The nanobody covered a stretch of a DUF3024 domain-containing protein from Saprospirales where a hydrophobic patch between two helices adjoins a proline-rich loop, with charged side chains around the edges.

Target sequence: MKSKDIQKGTTPEQAHELLYKYHEFIRPPEEIRNKLDIGYSFDGRYIEFFEIRPDWTDKTIIRHHPYAKIRYVKAHGVWRLFWRRASGKWETYKPFPESSDLGDLLEVIDEDSYGCFKG

Starting nanobody: QVQLQESGGGLVQPGGSLRLSCAASGRLSGPNWMSWFRQAPGKEREFVAVALWGSGITFYADSVQGRFTVSRDDAKNTVYLQMNSLKPEDTAVYYCAIEVRLPDFSKTYYWGQGTQVTVSA

Folding the sequences together gives this model.
């Protein structure tokens, strides 16, 4: 067993480094980031991922399109995963709603088995 | 681990067409960005087009939009660049590159050796 495999959960403090690494992994090639990029925010409790695109009609306007949200629940030491419905409302991602390991949720988003995040 | 081989370059008259191929050997797993770049003598390498493997997502440089089309044959591990309405300014060595996603949220890049496209009367 490798030492990194014994880590049992991700704290908000540890999340910063993991999110930085994950963000670099999911970004499209630098050459097209003016047409499509990925951003995120993290305030210690909420993580939000969004696509970054120029507006279709006015390319000087940059739009953020949120597609995934993750909330840290301190009382239980878990992260909860939400997806954005067409209505714009956030809903629990019922196929895999939570984990103490943030990396698990990032993998779920990346696999997108039900087309909920990047539809 | 992944090797890329471009082909299909050559000499063509203005207004003509060429189809470049980029065949990938080795195992490709997960979604991968495949790009075409070109470099004319004495100029910086420039982006031409990109496709996300396994989806319909493509983007083109403004200078080739509407004239060039990327397509793929997943069974052959091959990506194509169809170049129509060629102009002398399209003369360059064309390179394909693939961004391969790896475990542990890492990625790496592989480049082909290039194929020459010359557009002249």
């Amino acid at each position: 067993m490798k030492s990194k495999d014994i880590q049992k959960g991700t704290t908000p403090e540890q999340a910063h480094e993991l999110l930085y690494k994950y963000h670099e992994f999911i970004r499209p090639p630098e050459e097209i980031r003016n047409k499509l990029d990925i951003g995120y925010s993290f305030d210690g409790r909420y993580i939000e991922f969004f696509e970054i695109r120029p507006d279709w009609t006015d390319k000087t306007i940059i739009r953020h399109h949120p597609y995934a949200k993750i909330r840290y629940v301190k009382a239980h030491g878990v992260w909860r995963l939400f997806w954005r419905r067409a209505s714009g409302k956030w809903e629990t991602y019922k196929p895999f709603p939570e984990s103490s390991d943030l990396g698990d949720l990032l993998e779920v988003i990346d696999e997108d088995s039900y087309g909920c995040f990047k539809g | 681990q992944v090797q890329l081989q471009e082909s299909g370059g050559g000499l063509v008259q203005p207004g003509g067409s060429l189809r470049l191929s980029c065949a990938a050997s080795g195992r490709l797993s997960g979604p991968n960005w495949m790009s075409w770049f070109r470099q004319a003598p004495g100029k910086e390498r420039e982006f031409v087009a990109v496709a996300l493997w396994g989806s319909g997502i493509t983007f083109y440089a403004d200078s080739v939009q509407g004239r060039f089309t990327v397509s793929r044959d997943d069974a052959k591990n091959t990506v194509y660049l169809q170049m129509n309405s060629l102009k002398p300014e399209d003369t360059a060595v064309y390179y394909c590159a693939i961004e391969v996603r790896l475990p542990d949220f890492s990625k790496t890049y592989y480049w082909g050796q290039g194929t020459q496209v010359t557009v002249s009367a």

Every structure here was predicted, and every outcome was computed from those models rather than measured. Residues are numbered sequentially along each chain, not by an antibody scheme.

At the start, CDR3 held the helical patch: its Phe105 lay among target Leu18, Lys21, Tyr22, Phe25, Leu106 and Glu107, while its Arg101 and Lys107 leaned on Phe25. Binder Trp33, Phe37, Phe47, Val50 and Phe59 cradled the target loop from Pro28 to Leu36.

## Candidate 1: I57E

The CDR2 mutation I57E was predicted to strengthen binding over the starting design. Ile57 had made no lasting contact, whereas the glutamate formed a salt bridge with Arg53 on a target strand, the likely source of the gain. Binder Trp33 also traded target Ile32 for Arg27. This candidate became the current lead.

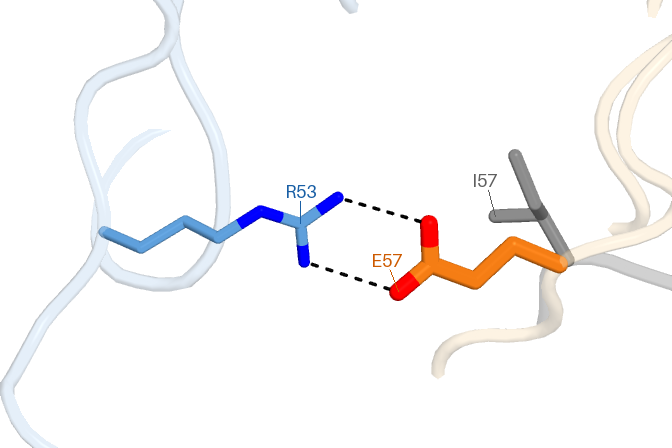
I57E beside target Arg53, with the old side chain in gray, the new one in orange and target residues in blue. These views use one predicted model apiece and draw its polar contacts as dashes; the text goes by what most predictions agree on, which may be fewer bonds.

## Candidate 2: F59M

With F59M in CDR2, computed binding went down, and Phe59 was retained. Methionine still reached target Lys35 and Leu36 but lost Ile32, although binder Trp33 switched back from Arg27 to Ile32. The flexible chain probably covered this loop less well than the broad ring.

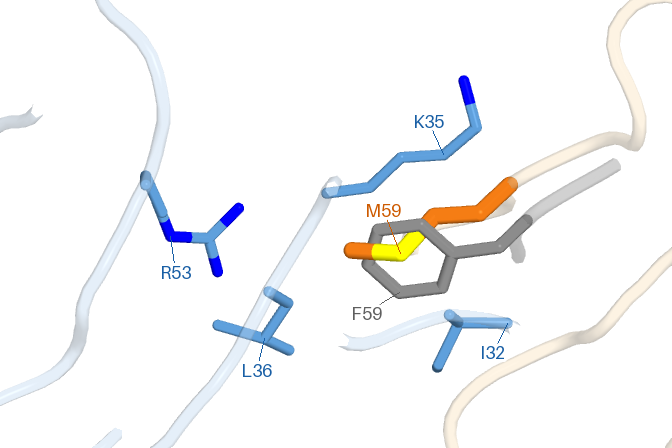
F59M with target Ile32, Lys35, Leu36 and Arg53.

## Candidate 3: E57F

E57F scored far below the current lead and was dropped. The salt bridge to target Arg53 gave way to packing against Leu36 and Glu51, and the nanobody shifted. Binder Trp33 and Tyr109 found new contacts, but Phe47 lost target Glu31, Phe59 lost Ile32, and Tyr60 lost its backbone hydrogen bond to Lys35. The ring apparently cost both a charge pair and the fit around the loop.

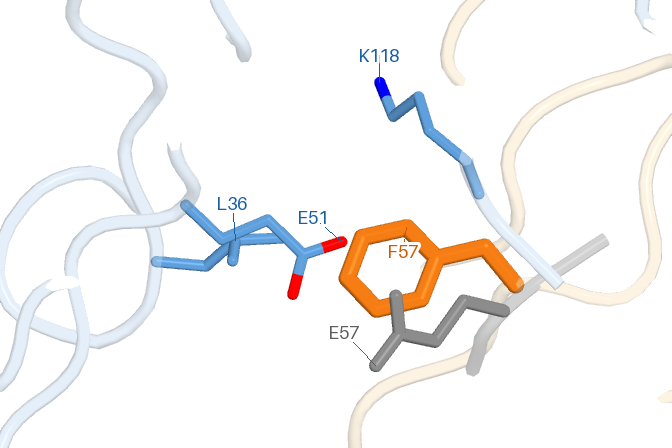
E57F with target Leu36, Glu51 and Lys118, the old binder overlaid on the new pose.

## Candidate 4: E57Q/D104E/F105E

The modelled interface deteriorated sharply with E57Q/D104E/F105E, so none was kept. In a shifted pose, Gln57 held target Arg53 by a hydrogen bond instead of a salt bridge, and neither new CDR3 glutamate made steady contact. Binder Asp104 had only grazed target Lys21, but Phe105 had filled the helical patch. Replacing that ring with a charge was plausibly the main cost, though this candidate did not isolate it.

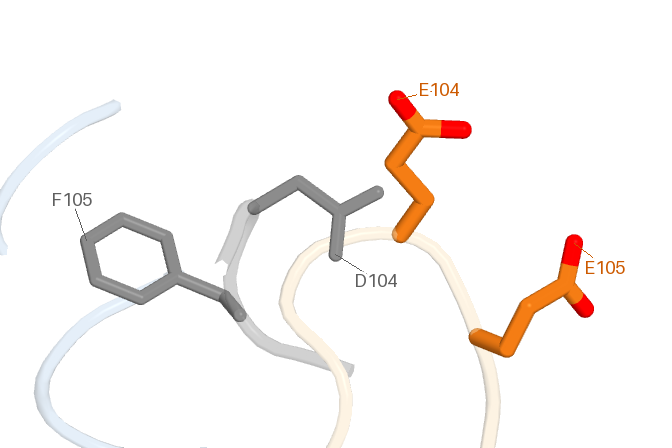
F105E and D104E, with the old binder overlaid on the new pose and no target residue near enough to draw.

## Candidate 5: N32R

N32R in CDR1 raised computed binding and joined the current lead. The asparagine had no stable partner, while the longer arginine lay against target Phe25 and paired with Asp110. Reaching an aromatic ring and an acid together seemed to outweigh the loss of a hydrogen bond from binder Lys107 to the Phe25 backbone.

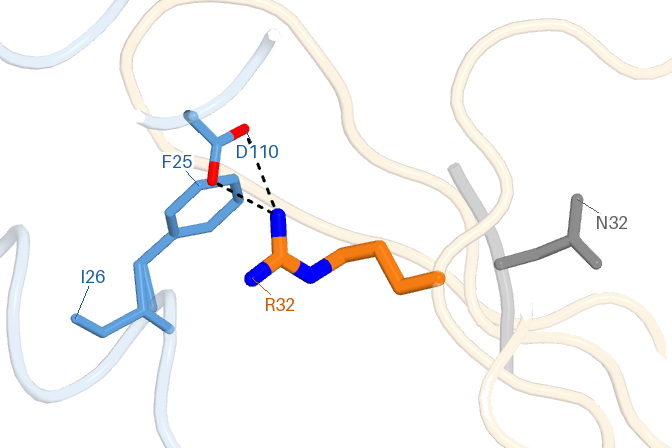
N32R with target Phe25, Ile26 and Asp110.

## Candidate 6: E57D/F59S/R101Y

E57D/F59S/R101Y, spanning CDR2 and CDR3, fell far below the current lead and was discarded. The replaced residues had supplied salt bridges to target Arg53 and Asp110, plus packing against Phe25, Ile32, Lys35 and Leu36. The nanobody could no longer be placed reliably, so the new contacts and each mutation's share of the loss remained unknown.

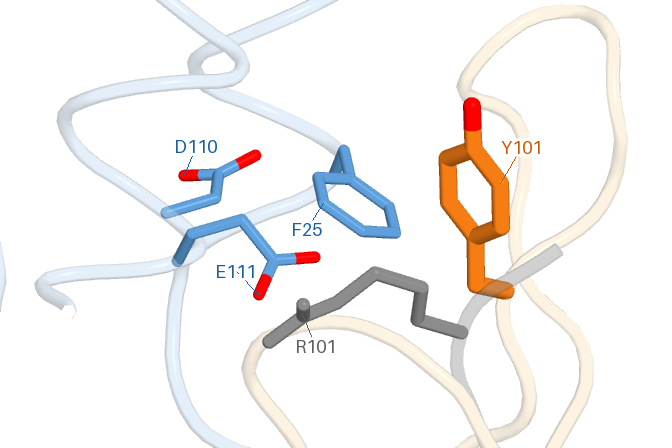
R101Y with target Phe25, Asp110 and Glu111.

## Candidate 7: V50F/F59Y/D104E

V50F/F59Y/D104E was predicted to weaken binding and was set aside. In CDR2, Phe50 touched target Pro29 as well as Ile32, and Tyr59 kept the old ring's packing while adding a hydrogen bond to Arg53. In CDR3, Glu104 lost the backbone hydrogen bond to target Lys21. That loss or crowding at position 50 may have outweighed the added contacts.

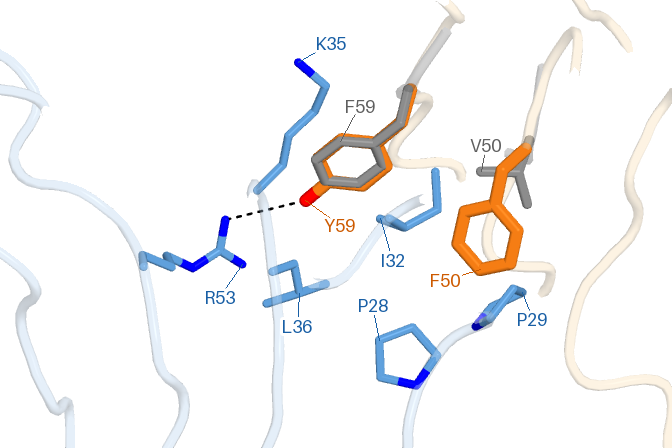
F59Y and V50F with target Pro28, Pro29, Ile32, Lys35, Leu36 and Arg53.

## Candidate 8: T108G

T108G left computed binding essentially unchanged and was not adopted. Neither threonine nor glycine at this CDR3 position engaged the target steadily, which may be why removing the side chain mattered little.

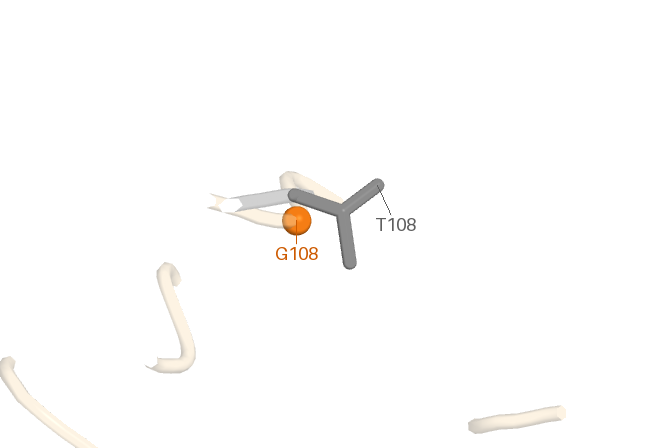
T108G, with no target residue near enough to draw.

## Candidate 9: L52D/D104G/S106T

The modelled interface improved with L52D/D104G/S106T, and all three entered the current lead. In CDR2, Asp52 gave up leucine's faint contact with target Leu36. In CDR3, Gly104 preserved the backbone hydrogen bond to target Lys21, which needs no side chain, and Thr106 brushed Phe25 as serine had. Binder Trp33 moved from target Arg27 to Ile32, and binder Arg32 left Phe25. These contacts did not explain the gain or single out one mutation.

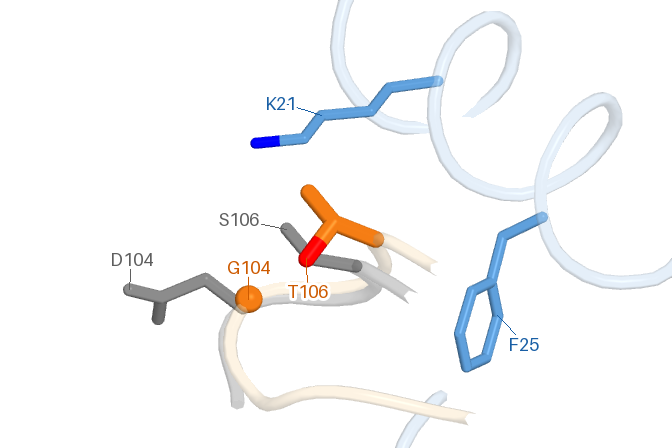
D104G and S106T with target Lys21 and Phe25.

## Candidate 10: V50F/L102Q/G104R

Computed binding dropped steeply with V50F/L102Q/G104R, and the current lead stood. Arg104 formed salt bridges with the target's Asp101 and Asp104 but lost the backbone bond to Lys21. Gln102 gave up a light touch on target Phe25, and Phe50 again reached Pro29. Along the loop, binder Trp33 exchanged Ile32 for Arg27, Phe37 lost Glu31, and Tyr60 lost Lys35. The new charge pairs apparently could not offset these scattered losses.

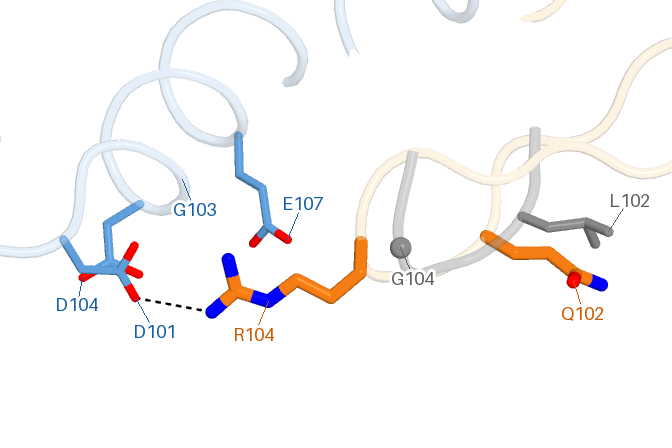
G104R and L102Q with target Asp101, Gly103, Asp104 and Glu107.

## Candidate 11: R101H

R101H in CDR3 scored level with the current lead, which kept its arginine. Histidine still rested on target Phe25 but made no salt bridge to Asp110. That bridge seemed dispensable, perhaps because binder Arg32 also paired with Asp110.

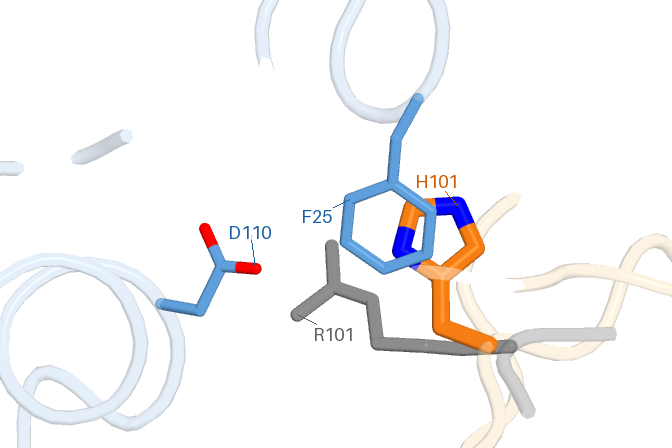
R101H with target Phe25 and Asp110.

## Candidate 12: F105Q

F105Q was predicted to weaken binding greatly and was rejected. The CDR3 ring had nestled among target Leu18, Tyr22, Phe25, Gly103, Leu106 and Glu107, and glutamine held none of them. The pose shifted, bringing binder Lys107 near the like-charged target Arg33. This single mutation pointed to Phe105 as a hydrophobic anchor for which a polar side chain was a poor substitute.

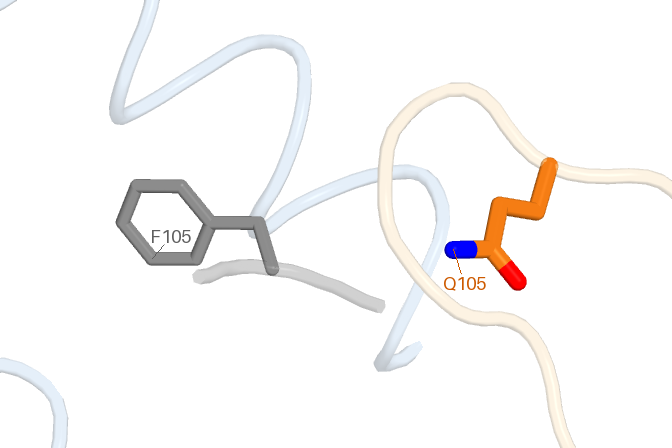
F105Q, with the old binder overlaid on the new pose and no target residue near enough to draw.

## Candidate 13: W33I

With W33I in CDR1, the modelled interface deteriorated severely, so Trp33 stayed. Tryptophan had spanned target Pro28, Pro29 and Ile32, while isoleucine found no steady contact. Binder Phe37 also lost target Glu31, and the Lys107 hydrogen bond moved from the backbone of Glu24 to that of Phe25. Prolines stack well on aromatic faces, so hydrophobicity alone was probably not enough.

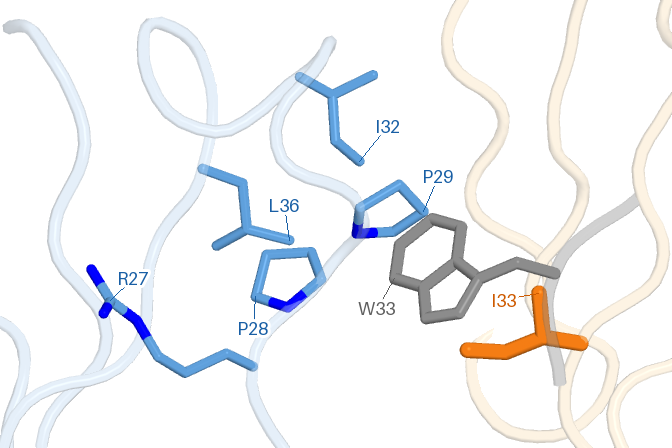
W33I with target Arg27, Pro28, Pro29, Ile32 and Leu36.

## Candidate 14: T106E

T106E in CDR3 made no appreciable difference to computed binding and was not carried forward. Threonine had skimmed target Phe25, whereas glutamate lay against Lys21 and formed a salt bridge with it. The cost of stripping water from the two charges may have cancelled their attraction.

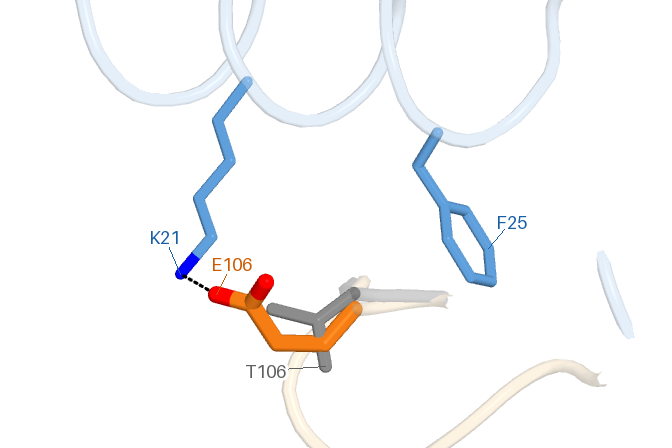
T106E with target Lys21 and Phe25.

## Candidate 15: F59Y/G104Y/F105I

F59Y/G104Y/F105I scored below the current lead and did not replace it. Tyr59 again added a hydrogen bond to target Arg53, but Tyr104 lost the backbone bond to Lys21 and only grazed Glu107. Ile105 reached just Tyr22 and Phe25 of the helical patch, and binder Lys107 lost its bond to target Glu24. Incomplete filling of the patch was one likely contributor.

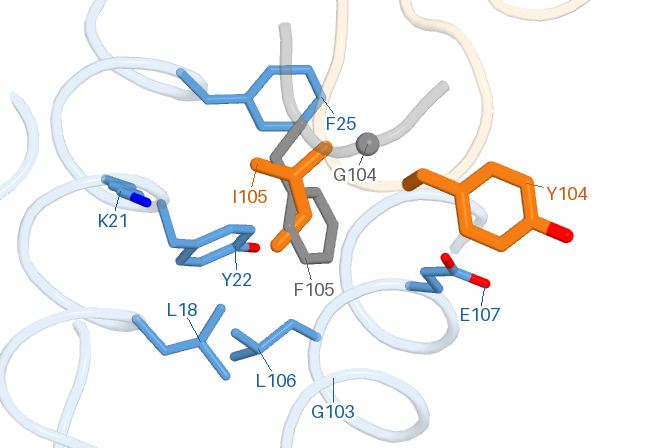
F105I and G104Y with target Leu18, Lys21, Tyr22, Phe25, Gly103, Leu106 and Glu107.

## Candidate 16: W33L/F59R/L102F

With W33L/F59R/L102F, computed binding went down, and none was kept. Leu33 retained only target Pro28, and Phe102 made no lasting contact. Arg59 left target Ile32 and Leu36, bonding to the Pro54 backbone beside the like charge of Arg53. The shifted pose added a backbone bond to target Lys118 but cost binder Tyr60, Phe105 and Lys107 their contacts with Lys35, Leu18 and Glu24, respectively. Thinner loop coverage and charge repulsion may both have contributed.

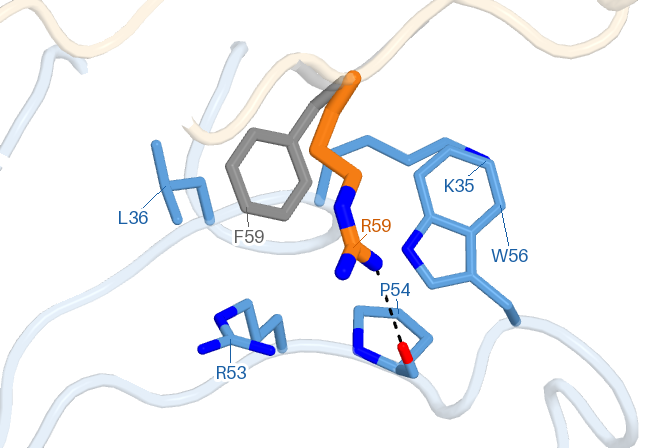
F59R with target Lys35, Leu36, Arg53, Pro54 and Trp56, the old binder overlaid on the new pose.

## The final design

Candidate 9 was the best overall. It carried N32R/L52D/I57E/D104G/S106T and scored far above the starting nanobody, with a confidently predicted interface.

Final sequence: QVQLQESGGGLVQPGGSLRLSCAASGRLSGPRWMSWFRQAPGKEREFVAVADWGSGETFYADSVQGRFTVSRDDAKNTVYLQMNSLKPEDTAVYYCAIEVRLPGFTKTYYWGQGTQVTVSA

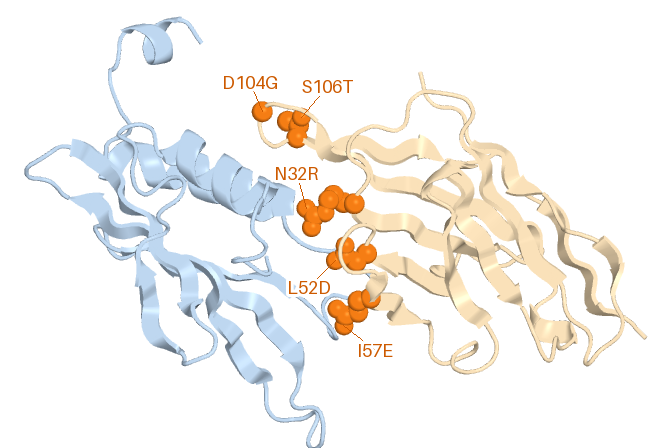
The whole final complex, with the target in pale blue, the binder in pale orange and side chains that differ from the start as orange spheres.

## What the target wants from a binder

The predictions favored aromatic anchors on the binder: Phe105 in the helical patch, Trp33 against the loop prolines, and Phe59 across target Ile32, Lys35 and Leu36. Single mutations supported each, most strongly the first two. Binder Phe37, Phe47, Val50, Tyr60 and Lys107 completed the modelled surface, though none was tested alone.

Charge helped in particular places, namely glutamate at binder position 57 facing target Arg53 and arginine at 32 facing Asp110. Position 101 accepted arginine or histidine against target Phe25, and the single changes at 106 and 108 were neutral. Asp52, Gly104 and Thr106 were favored only as a set.

The predictions argued against polar residues at 105, smaller aliphatic ones at 33, loss of the ring at 59, and phenylalanine at 57. Combinations that added bulk at 50 or 104 also scored lower, even when they made new hydrogen bonds or salt bridges.